# Reading a minibinder interface on CheD

A phenylalanine on a loop of the target, the probable chemoreceptor glutamine deamidase CheD from Bacillota, was the landmark of this site. Side chains from both helices of a 66-residue minibinder gathered around its ring.

Target sequence: MAEFAVSRAPQKITTLGLGSCVGASIFDPLVKVGGMIHIMLPYSSMALKSENPAKFADTGLPLLVERLEQLGASRSRMFMKIVGGAEMFKIDGPDDRLRIGARNIEAVESICQEMSLPIVARSVGGNTGKSIVLNLEDGSVQIRMISGIIVI

Starting binder: QKIKKNEIEIKDLEESLQAFKEDFNYIEYLFKQGEIKDKKQLKKLKKDFEKQKEKFKKEIEKLKKI

The two are predicted to dock like this:
Amino acid sequence: MAEFAVSRAPQKITTLGLGSCVGASIFDPLVKVGGMIHIMLPYSSMALKSENPAKFADTGLPLLVERLEQLGASRSRMFMKIVGGAEMFKIDGPDDRLRIGARNIEAVESICQEMSLPIVARSVGGNTGKSIVLNLEDGSVQIRMISGIIVI
Amino acid sequence: QKIKKNEIEIKDLEESLQAFKEDFNYIEYLFKQGEIKDKKQLKKLKKDFEKQKEKFKKEIEKLKKI
């Protein structure tokens, strides 16, 4: 799903079936405004044609922050949690370009560093799919996997 | 209790299958975009994808019989 959502307490935002994609939450705990984006590819330079900017880390994360600011969130209070970036297929050989999950994680980390947007929790990598729920009451992210449920 | 547990397991498997489908779509995207050009590798990955998709579907069907 190449989209994002923003809302406020008491809402919850759900993203299902993260494989190599990175689900990134951003939350302002003072005003309880937050959002979630489903990042599918690392950089917009990979676009074949005009594509939804929410699909890419480099265009999607700034867009999400902008929309949160329009709802009253402050850049200085925002923090992120990231989930996903798994390697769902075993890739034989040396070509790391097929490891899109790792590339997505690296891009998100790089873009957030450039934006001075702290990542305070991570559940990334591995080889299993994940589904997440962001709770805007407290910014918690529930992660559901075949192996069980954790909260970050 | 058993019915509720099976429903949760089915949901988890369906979401894992969605993650597999999504990942394969982006592998195909990389080939279409030209970043990855090895067509033999794409064919192998597609075969692996179809195998894993069938495995998920069979497990889901097994749980629904209970």

All structures and outcomes were computed rather than measured, with each effect judged by comparing modelled interfaces.

The binder's first helix ran from the target's Arg144, past Ser20 and that phenylalanine, Phe89, to Leu48 and Leu98. A short loop led into the second helix. Each design was made from the parent sequence, meaning the best one so far. Substituted residues always belonged to the binder, and the partners they touched to the target.

## The nonpolar surface at Phe89 and Leu98

The first design combined Phe24Tyr and Leu30Asn in the first helix, where Phe24 had rested against the target's Phe89 and Leu30 against Leu98. Computed binding went down sharply. The model found no reliable placement for the binder. Both substitutions put polar groups against nonpolar partners, a plausible cause, though their effects could not be separated.

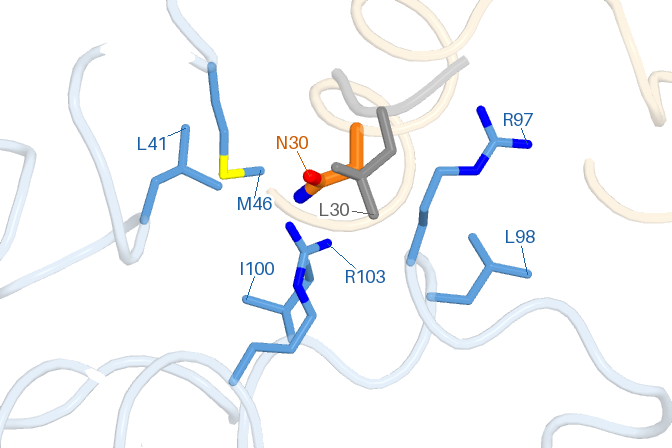
Leu30Asn, with the old side chain gray, the new one orange, and target residues including Arg97, Leu98 and Ile100 blue. Here and below, any dashes link polar atoms that lie close in one sampled model; the text follows the consensus of the predictions, so the two can differ.

Phe24Leu and Leu30His revisited those contacts, together with Glu22Thr, at a residue that had grazed the target's His38, and Lys44His, at a salt bridge to Asp92. By the model, this design was far less likely to bind. Again no dependable complex emerged, which suggested that position 24, position 30 or both were sensitive.

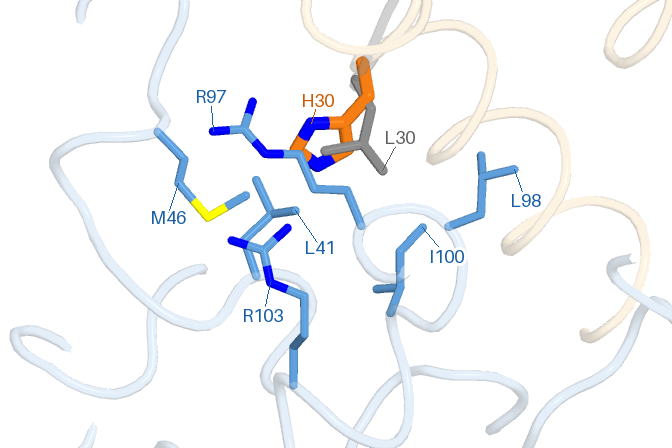
Leu30His among the target's Leu41, Met46, Leu98 and Ile100.

Next came Glu22Asp, at that lightly engaged position, and Leu45Gln, where the second helix had leaned on the target's Phe89. Computed binding stayed about level, and the parent sequence was retained. Asp22 only brushed Gly17, and Gln45 lay loosely beside Phe89, Lys90 and Ile91. The leucine had apparently contributed little.

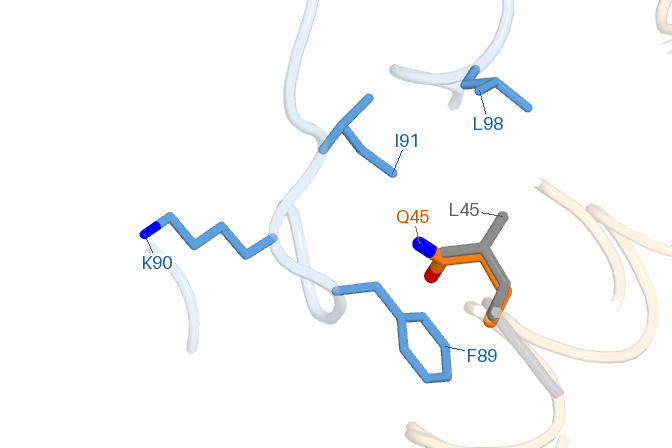
Leu45Gln beside the target's Phe89, Lys90, Ile91 and Leu98.

## The polar contacts at Ser20 and Arg144

Asp12Asn, Asp23Glu, Glu35Gln and Gln41Met were made together. Asp12 and Glu35 had formed salt bridges with the target's Arg144 and Arg103, respectively, Asp23 had hydrogen-bonded to Ser20, and Gln41 had touched Leu98. The model rated this design less likely to bind. The binder shifted, both bridges disappeared, and Glu23 reached Ser20's side chain but no longer its backbone. Lost charge pairing or the extra length at position 23 could have been responsible.

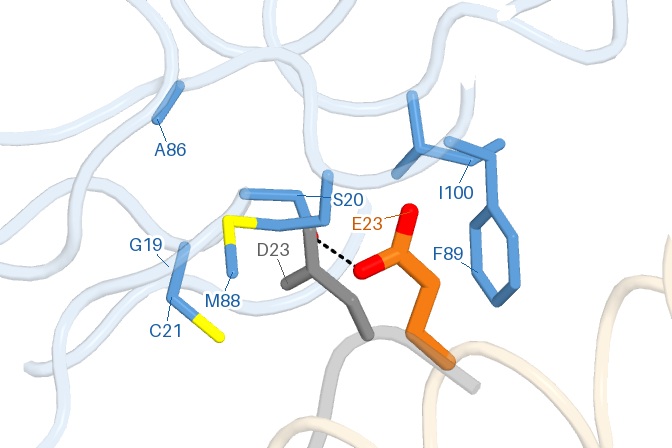
Asp23Glu near the target's Gly19, Ser20, Met88 and Phe89.

Glu35Gln, at the Arg103 bridge, was then paired with Glu15Gln. Glu15 had lain against the target's Leu16, hydrogen-bonded to Ser131 and formed a salt bridge with Arg144. Computed binding went down. Gln15 kept only the Leu16 contact, and Gln35 only a backbone hydrogen bond to Arg97. Since glutamine preserves glutamate's size, at least one of the charges probably mattered.

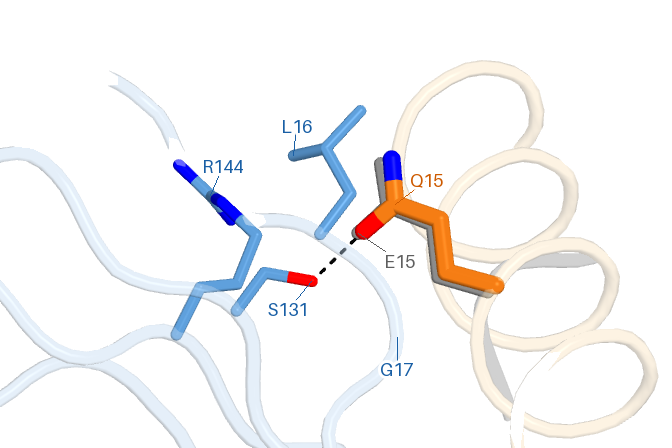
Glu15Gln with the target's Leu16, Gly17, Ser131 and Arg144.

Another design carried Asp23Phe, facing the target's Ser20; Lys32Leu, at the edge of Leu48; and Ile36Tyr and Gln41Arg, whose original side chains had both touched Leu98. Binding became much less likely, by the model, and no trustworthy arrangement was found. A phenyl ring may have been too large for the space beside Ser20, although the other substitutions could have contributed.

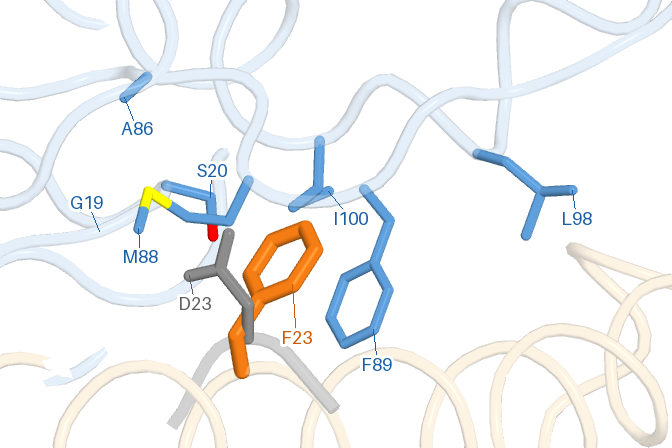
Asp23Phe, laid onto the parent's pose, near the target's Ser20, Met88 and Phe89.

Lys11Met and Asp23Ser replaced a lysine lying against the target's positively charged Arg144 and the aspartate bonded to Ser20. Computed binding went up, and both substitutions entered the parent sequence. Met11 still touched Arg144, while Ser23 kept the hydrogen bond to Ser20's backbone and the packing against Met88 and Phe89. Relief of charge repulsion, an easier fit for the small serine, or both may have helped.

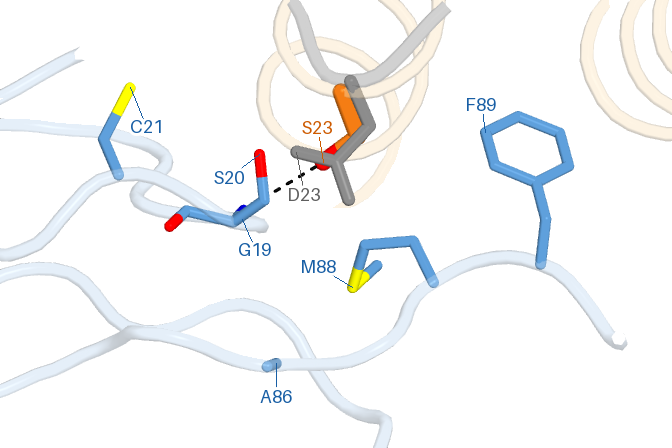
Asp23Ser beside the target's Gly19, Ser20, Met88 and Phe89.

## The first helix and its adjoining loop

Glu15Asn, Phe24Trp, Tyr29Leu and Leu45Met spanned the interface. Glu15 had paired with the target's Arg144, Phe24 had touched Phe89, and Leu45 in this parent had met Ile91. Tyr29 had hydrogen-bonded to Glu51 and the backbones of Met46 and Leu48. The design was less likely to bind, by the model. Trp24 and Met45 both contacted Phe89, but Asn15 lacked the salt bridge and Leu29 retained only packing against Leu41. The missing polar contacts were the likeliest cost.

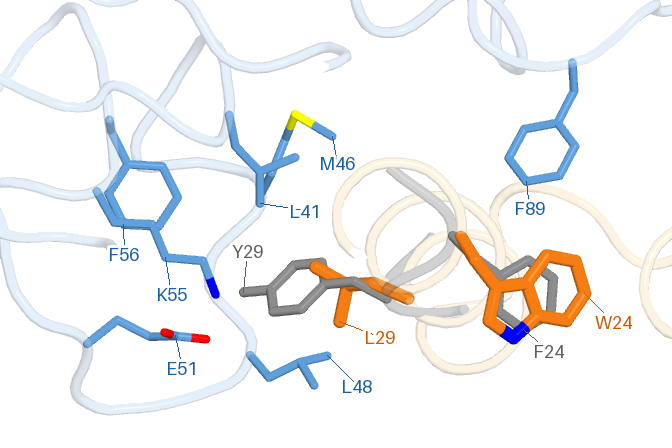
Tyr29Leu and Phe24Trp with the target's Leu41, Leu48, Glu51 and Phe89.

The next design joined Met11Gln, Phe20Trp, Ser23Ile and Ile36Asn. Met11 had touched the target's Arg144, Phe20 and Ser23 had met Met88 and Phe89, and Ile36 had covered Arg97 and Leu98. A large drop in computed binding followed. The binder moved, with Trp20 keeping its partners, Ile23 pressing against Ser20, Gln11 disengaging, and Asn36 trading its packing for a hydrogen bond to Asp95. Added bulk at positions 20 and 23 may have displaced the helix.

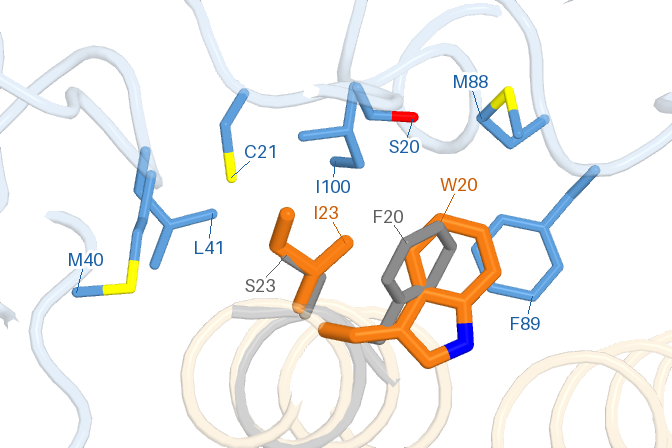
Ser23Ile and Phe20Trp near the target's Ser20, Met88 and Phe89, with the old binder laid onto the new pose.

Gln33Ser and Glu35Tyr altered the end of the first helix and the loop. Gln33 had touched the target's Met46 and Leu48, and Glu35 had bridged to Arg103. Computed binding hardly moved, so the parent sequence stood. Ser33 hydrogen-bonded to Met46's backbone, and Tyr35 lay against Met46 and Arg97. The Arg103 bridge thus seemed replaceable, pointing to Glu15 as the more important charge in the earlier glutamine pair.

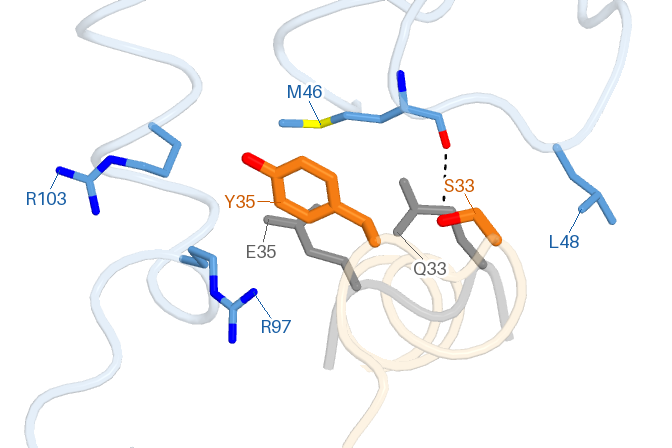
Glu35Tyr and Gln33Ser beside the target's Met46, Leu48, Arg97 and Arg103.

Phe24Glu and Phe49Met replaced rings that had met the target's Phe89 from the first and second helices. The model judged binding far less likely and could not settle on a complex. Burying a carboxylate against a phenyl ring is costly, which offered a likely explanation, though losing Phe49 may also have mattered.

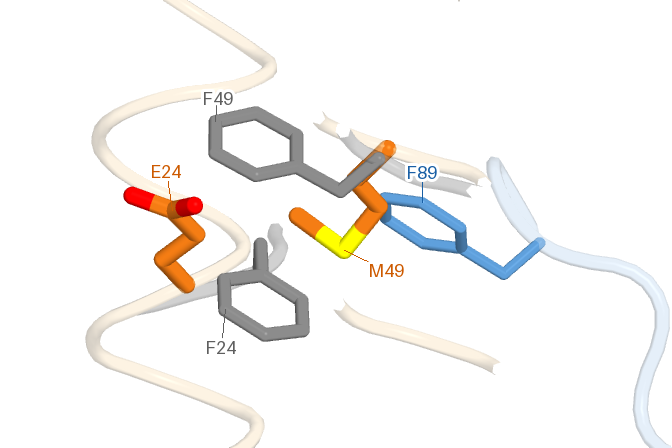
Phe49Met and Phe24Glu around the target's Phe89, with the variant laid onto the parent's pose.

Met11Gln and Phe20Trp, at the contacts with the target's Arg144 and its Met88 and Phe89, returned with Glu22Ile and Leu30Met. Glu22 had hydrogen-bonded to His38 in this parent, and Leu30 had touched Leu98. Computed binding fell. Trp20 kept its partners, Gln11 and Ile22 made little contact, and Met30 left Leu98 for Met46 and Ile100. Nonpolar character alone may not have sufficed at position 30, but no substitution was isolated.

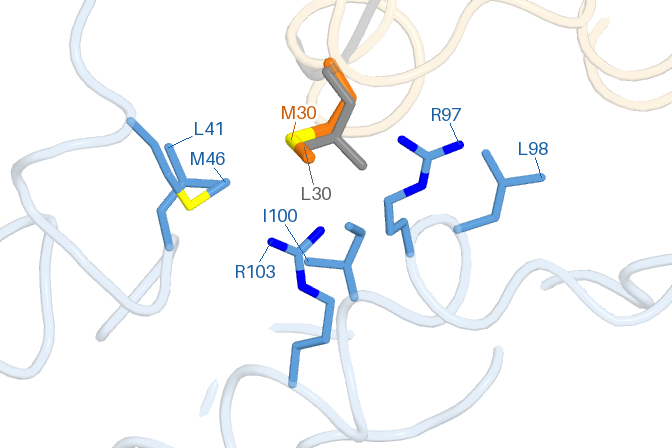
Leu30Met among the target's Met46, Arg97, Leu98 and Ile100.

## Around Gly17 and the flanks of the site

Ala19Asp, Phe24Met, Lys32Met and Phe49Glu came next. Ala19 had sat against the target's Gly17, their backbones hydrogen-bonded; both phenylalanines had touched Phe89; and Lys32 had skimmed Leu48. This design was much less likely to bind, by the model. Asp19 bonded to the backbone of the target's Gly19, Ser20 and Cys21, but the binder shifted and its Ser23 lost the bond to Ser20. Met24 stayed on Phe89, while Met32 and Glu49 had no lasting partners. The new hydrogen bonds apparently could not make up for the displacement and lost packing.

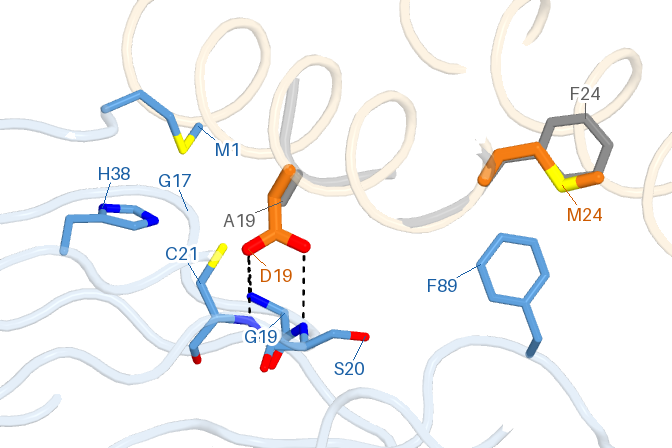
Ala19Asp and Phe24Met near the target's Gly17, Ser20, Cys21 and Phe89, with the old binder laid onto the new pose.

Asp12Trp, Ala19Ser, Leu30Asn and Phe31Leu changed, respectively, a salt bridge to the target's Arg144, the close approach to Gly17, and a firm and a faint contact with Leu98. Computed binding dropped steeply. With no credible complex to inspect, the cause remained uncertain, but a polar residue at position 30 had once more accompanied a large loss.

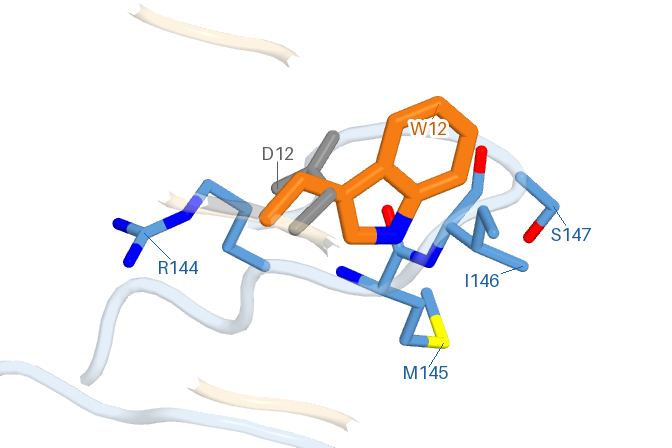
Asp12Trp, laid onto the parent's pose, beside the target's Arg144, Met145 and Ile146.

Glu15Asp shortened the other acid paired with the target's Arg144. It came with Gln41Lys, Lys44Ala and Leu45Ala in the second helix, where Gln41 and Lys44 had engaged Asp92 and Leu45 had touched Ile91. The model found binding about as likely as before, and nothing was carried forward. Asp15 preserved the bonds to Ser131 and Arg144, Lys41 lay against Leu98, and the alanines made little or no contact. Charge seemed to matter more than length at position 15, and this stretch of the second helix looked tolerant.

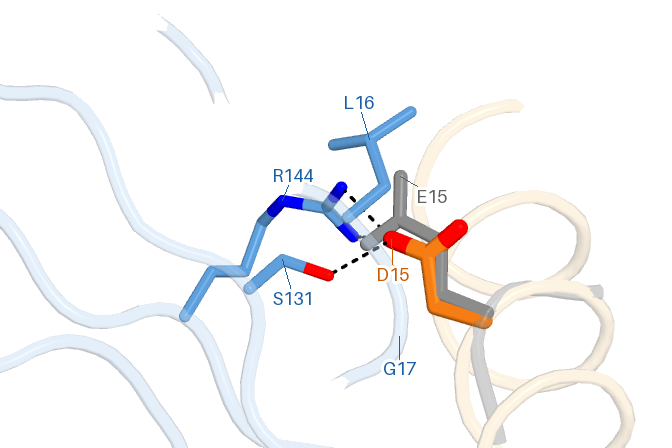
Glu15Asp with the target's Leu16, Gly17, Ser131 and Arg144.

Asp12Leu and Phe20Leu replaced an acid bridged to the target's Arg144 and a ring resting on Met88 and Phe89. Computed binding rose greatly, and this design became the parent sequence. Leu12 packed against Arg144 and Met145, Leu20 kept the ring's partners, and the binder's Leu13 gained contact with Ile146. Arginine has a nonpolar stem that leucine can cover, and a smaller residue at position 20 may have seated the helix better. Neither substitution was tested alone.

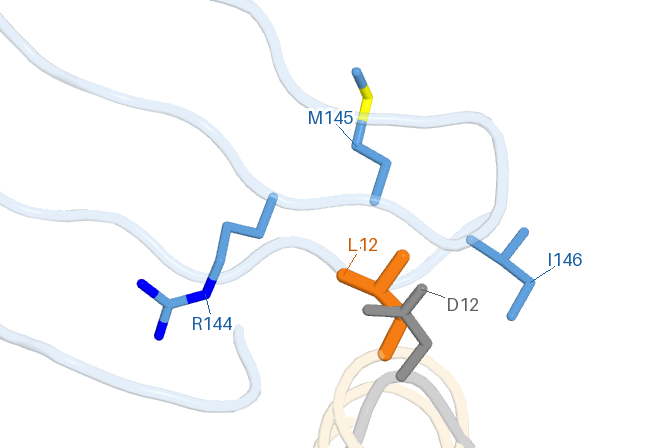
Asp12Leu beside the target's Arg144, Met145 and Ile146.

## The Arg97 loop and the Arg144 strand

Glu22Asn and Ile36Leu were combined with Gln33Ser and Glu35Tyr. Glu22 had bonded to the target's His38, Ile36 had touched Arg97 and Leu98, Gln33 had met Leu48, and Glu35 had paired with Arg103. By the model, binding became less likely. Asn22 bonded to Gly17's backbone, Tyr35 exchanged the salt bridge for packing against Met46, and Ser33 and Leu36 kept their predecessors' partners. These contacts did not clearly explain the decline.

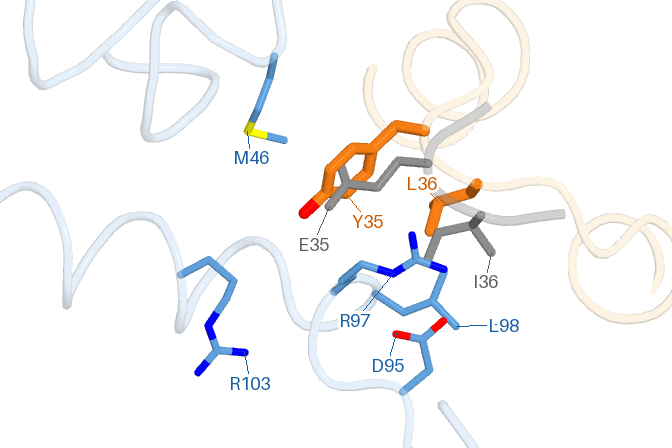
Glu35Tyr and Ile36Leu near the target's Met46, Arg97, Leu98 and Arg103.

Glu22Asn, at the His38 contact, was also tried with Met11Tyr, Leu30Val and Glu35Asp. Met11 had by now only grazed the target's Arg144, Leu30 had touched Leu98 and Ile100, and Glu35 had engaged Arg97 and Arg103. The design was more likely to bind, by the model, and all four substitutions joined the parent sequence. Val30 added contact with Arg97, Asn22 bonded to Gly17's backbone, and Tyr11 remained peripheral. Asp35 let go of the target, while the binder's Gly34 took up a backbone hydrogen bond to Arg97. Compact, nonpolar valine may have suited this loop, though the gain belonged to the set.

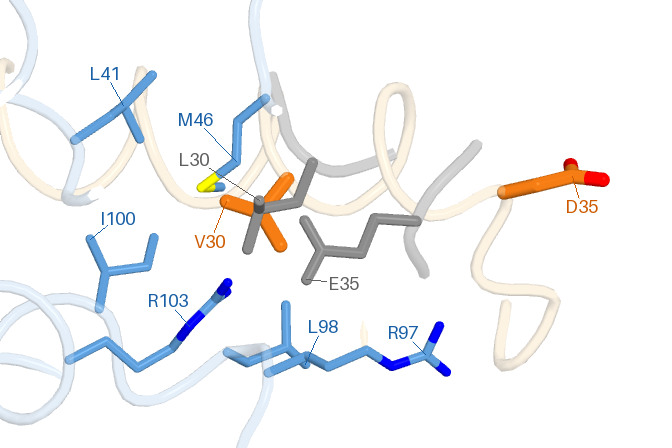
Leu30Val and Glu35Asp with the target's Arg97, Leu98, Ile100 and Arg103.

Tyr11Ile, Leu12Phe, Gln18His and Tyr29Asp all fell along the first helix. Tyr11 had brushed the target's Arg144, Leu12 had covered Arg144 and Met145, Gln18 had touched Gly17, and Tyr29 had engaged Leu41, Met46, Leu48 and Glu51. Computed binding went far down. Ile11 and His18 changed little in their contacts, Phe12 met Arg144 and Ile146, and Asp29 swapped the tyrosine's whole network for a salt bridge to Lys55. That was probably a poor exchange, although bulk at position 12 may have added to it.

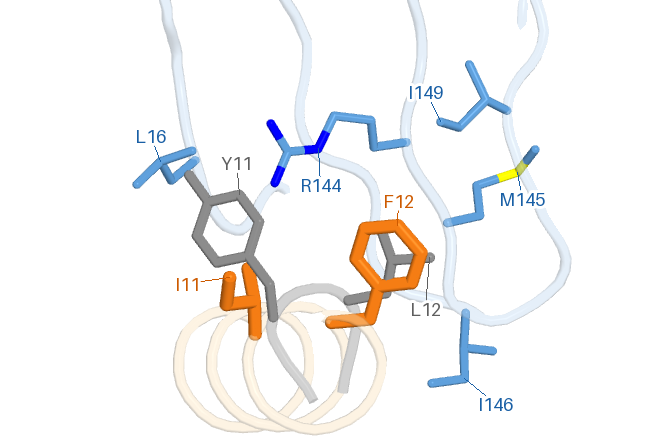
Leu12Phe and Tyr11Ile beside the target's Leu16, Arg144, Met145 and Ile146.

## The interface as a whole

The best design overall was: QKIKKNEIEIYLLEESLQALKNSFNYIEYVFKQGDIKDKKQLKKLKKDFEKQKEKFKKEIEKLKKI

It carried Lys11Tyr, Asp12Leu, Phe20Leu, Glu22Asn, Asp23Ser, Leu30Val and Glu35Asp. By the model, it was far more likely to bind than the starting binder, and its interface was predicted with confidence.

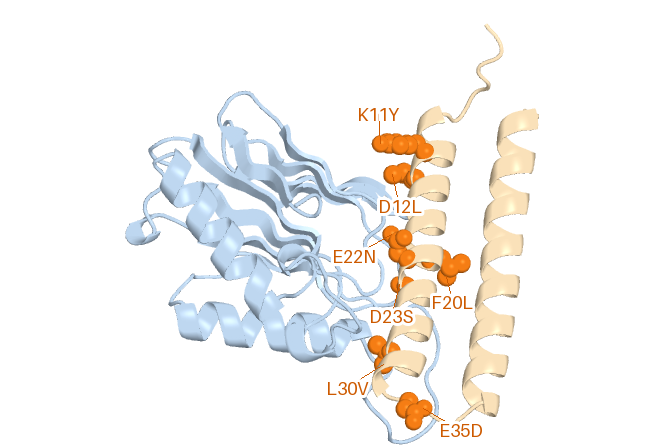
The whole final complex, with the target pale blue, the binder pale orange, and side chains that differ from the start as orange spheres.

Because substitutions came in groups, the preferences of single positions remained inferences. The predictions favored nonpolar cover for the target's Met88 and Phe89, supplied by the binder's Leu20, Phe24, Ile27 and Phe49, and branched aliphatic residues, Val30 and Ile36, against Arg97 and Leu98. At the target's Arg144, they favored leucine at binder position 12, an acid at 15 and an uncharged residue at 11. They also favored small side chains at 19 and 23, where the helix passed close to the target, and a tyrosine at 29 that could both pack and hydrogen-bond.

Binder positions 33, 35, 41, 44 and 45 tolerated some change, even the loss of salt bridges. The predictions went against designs with polar residues at 30, bulky ones at 23, aromatic rings at 12, tryptophan at 20, a neutral amide at 15, acids in place of the rings around the target's Phe89, or a replacement for the binder's Phe24 or Tyr29.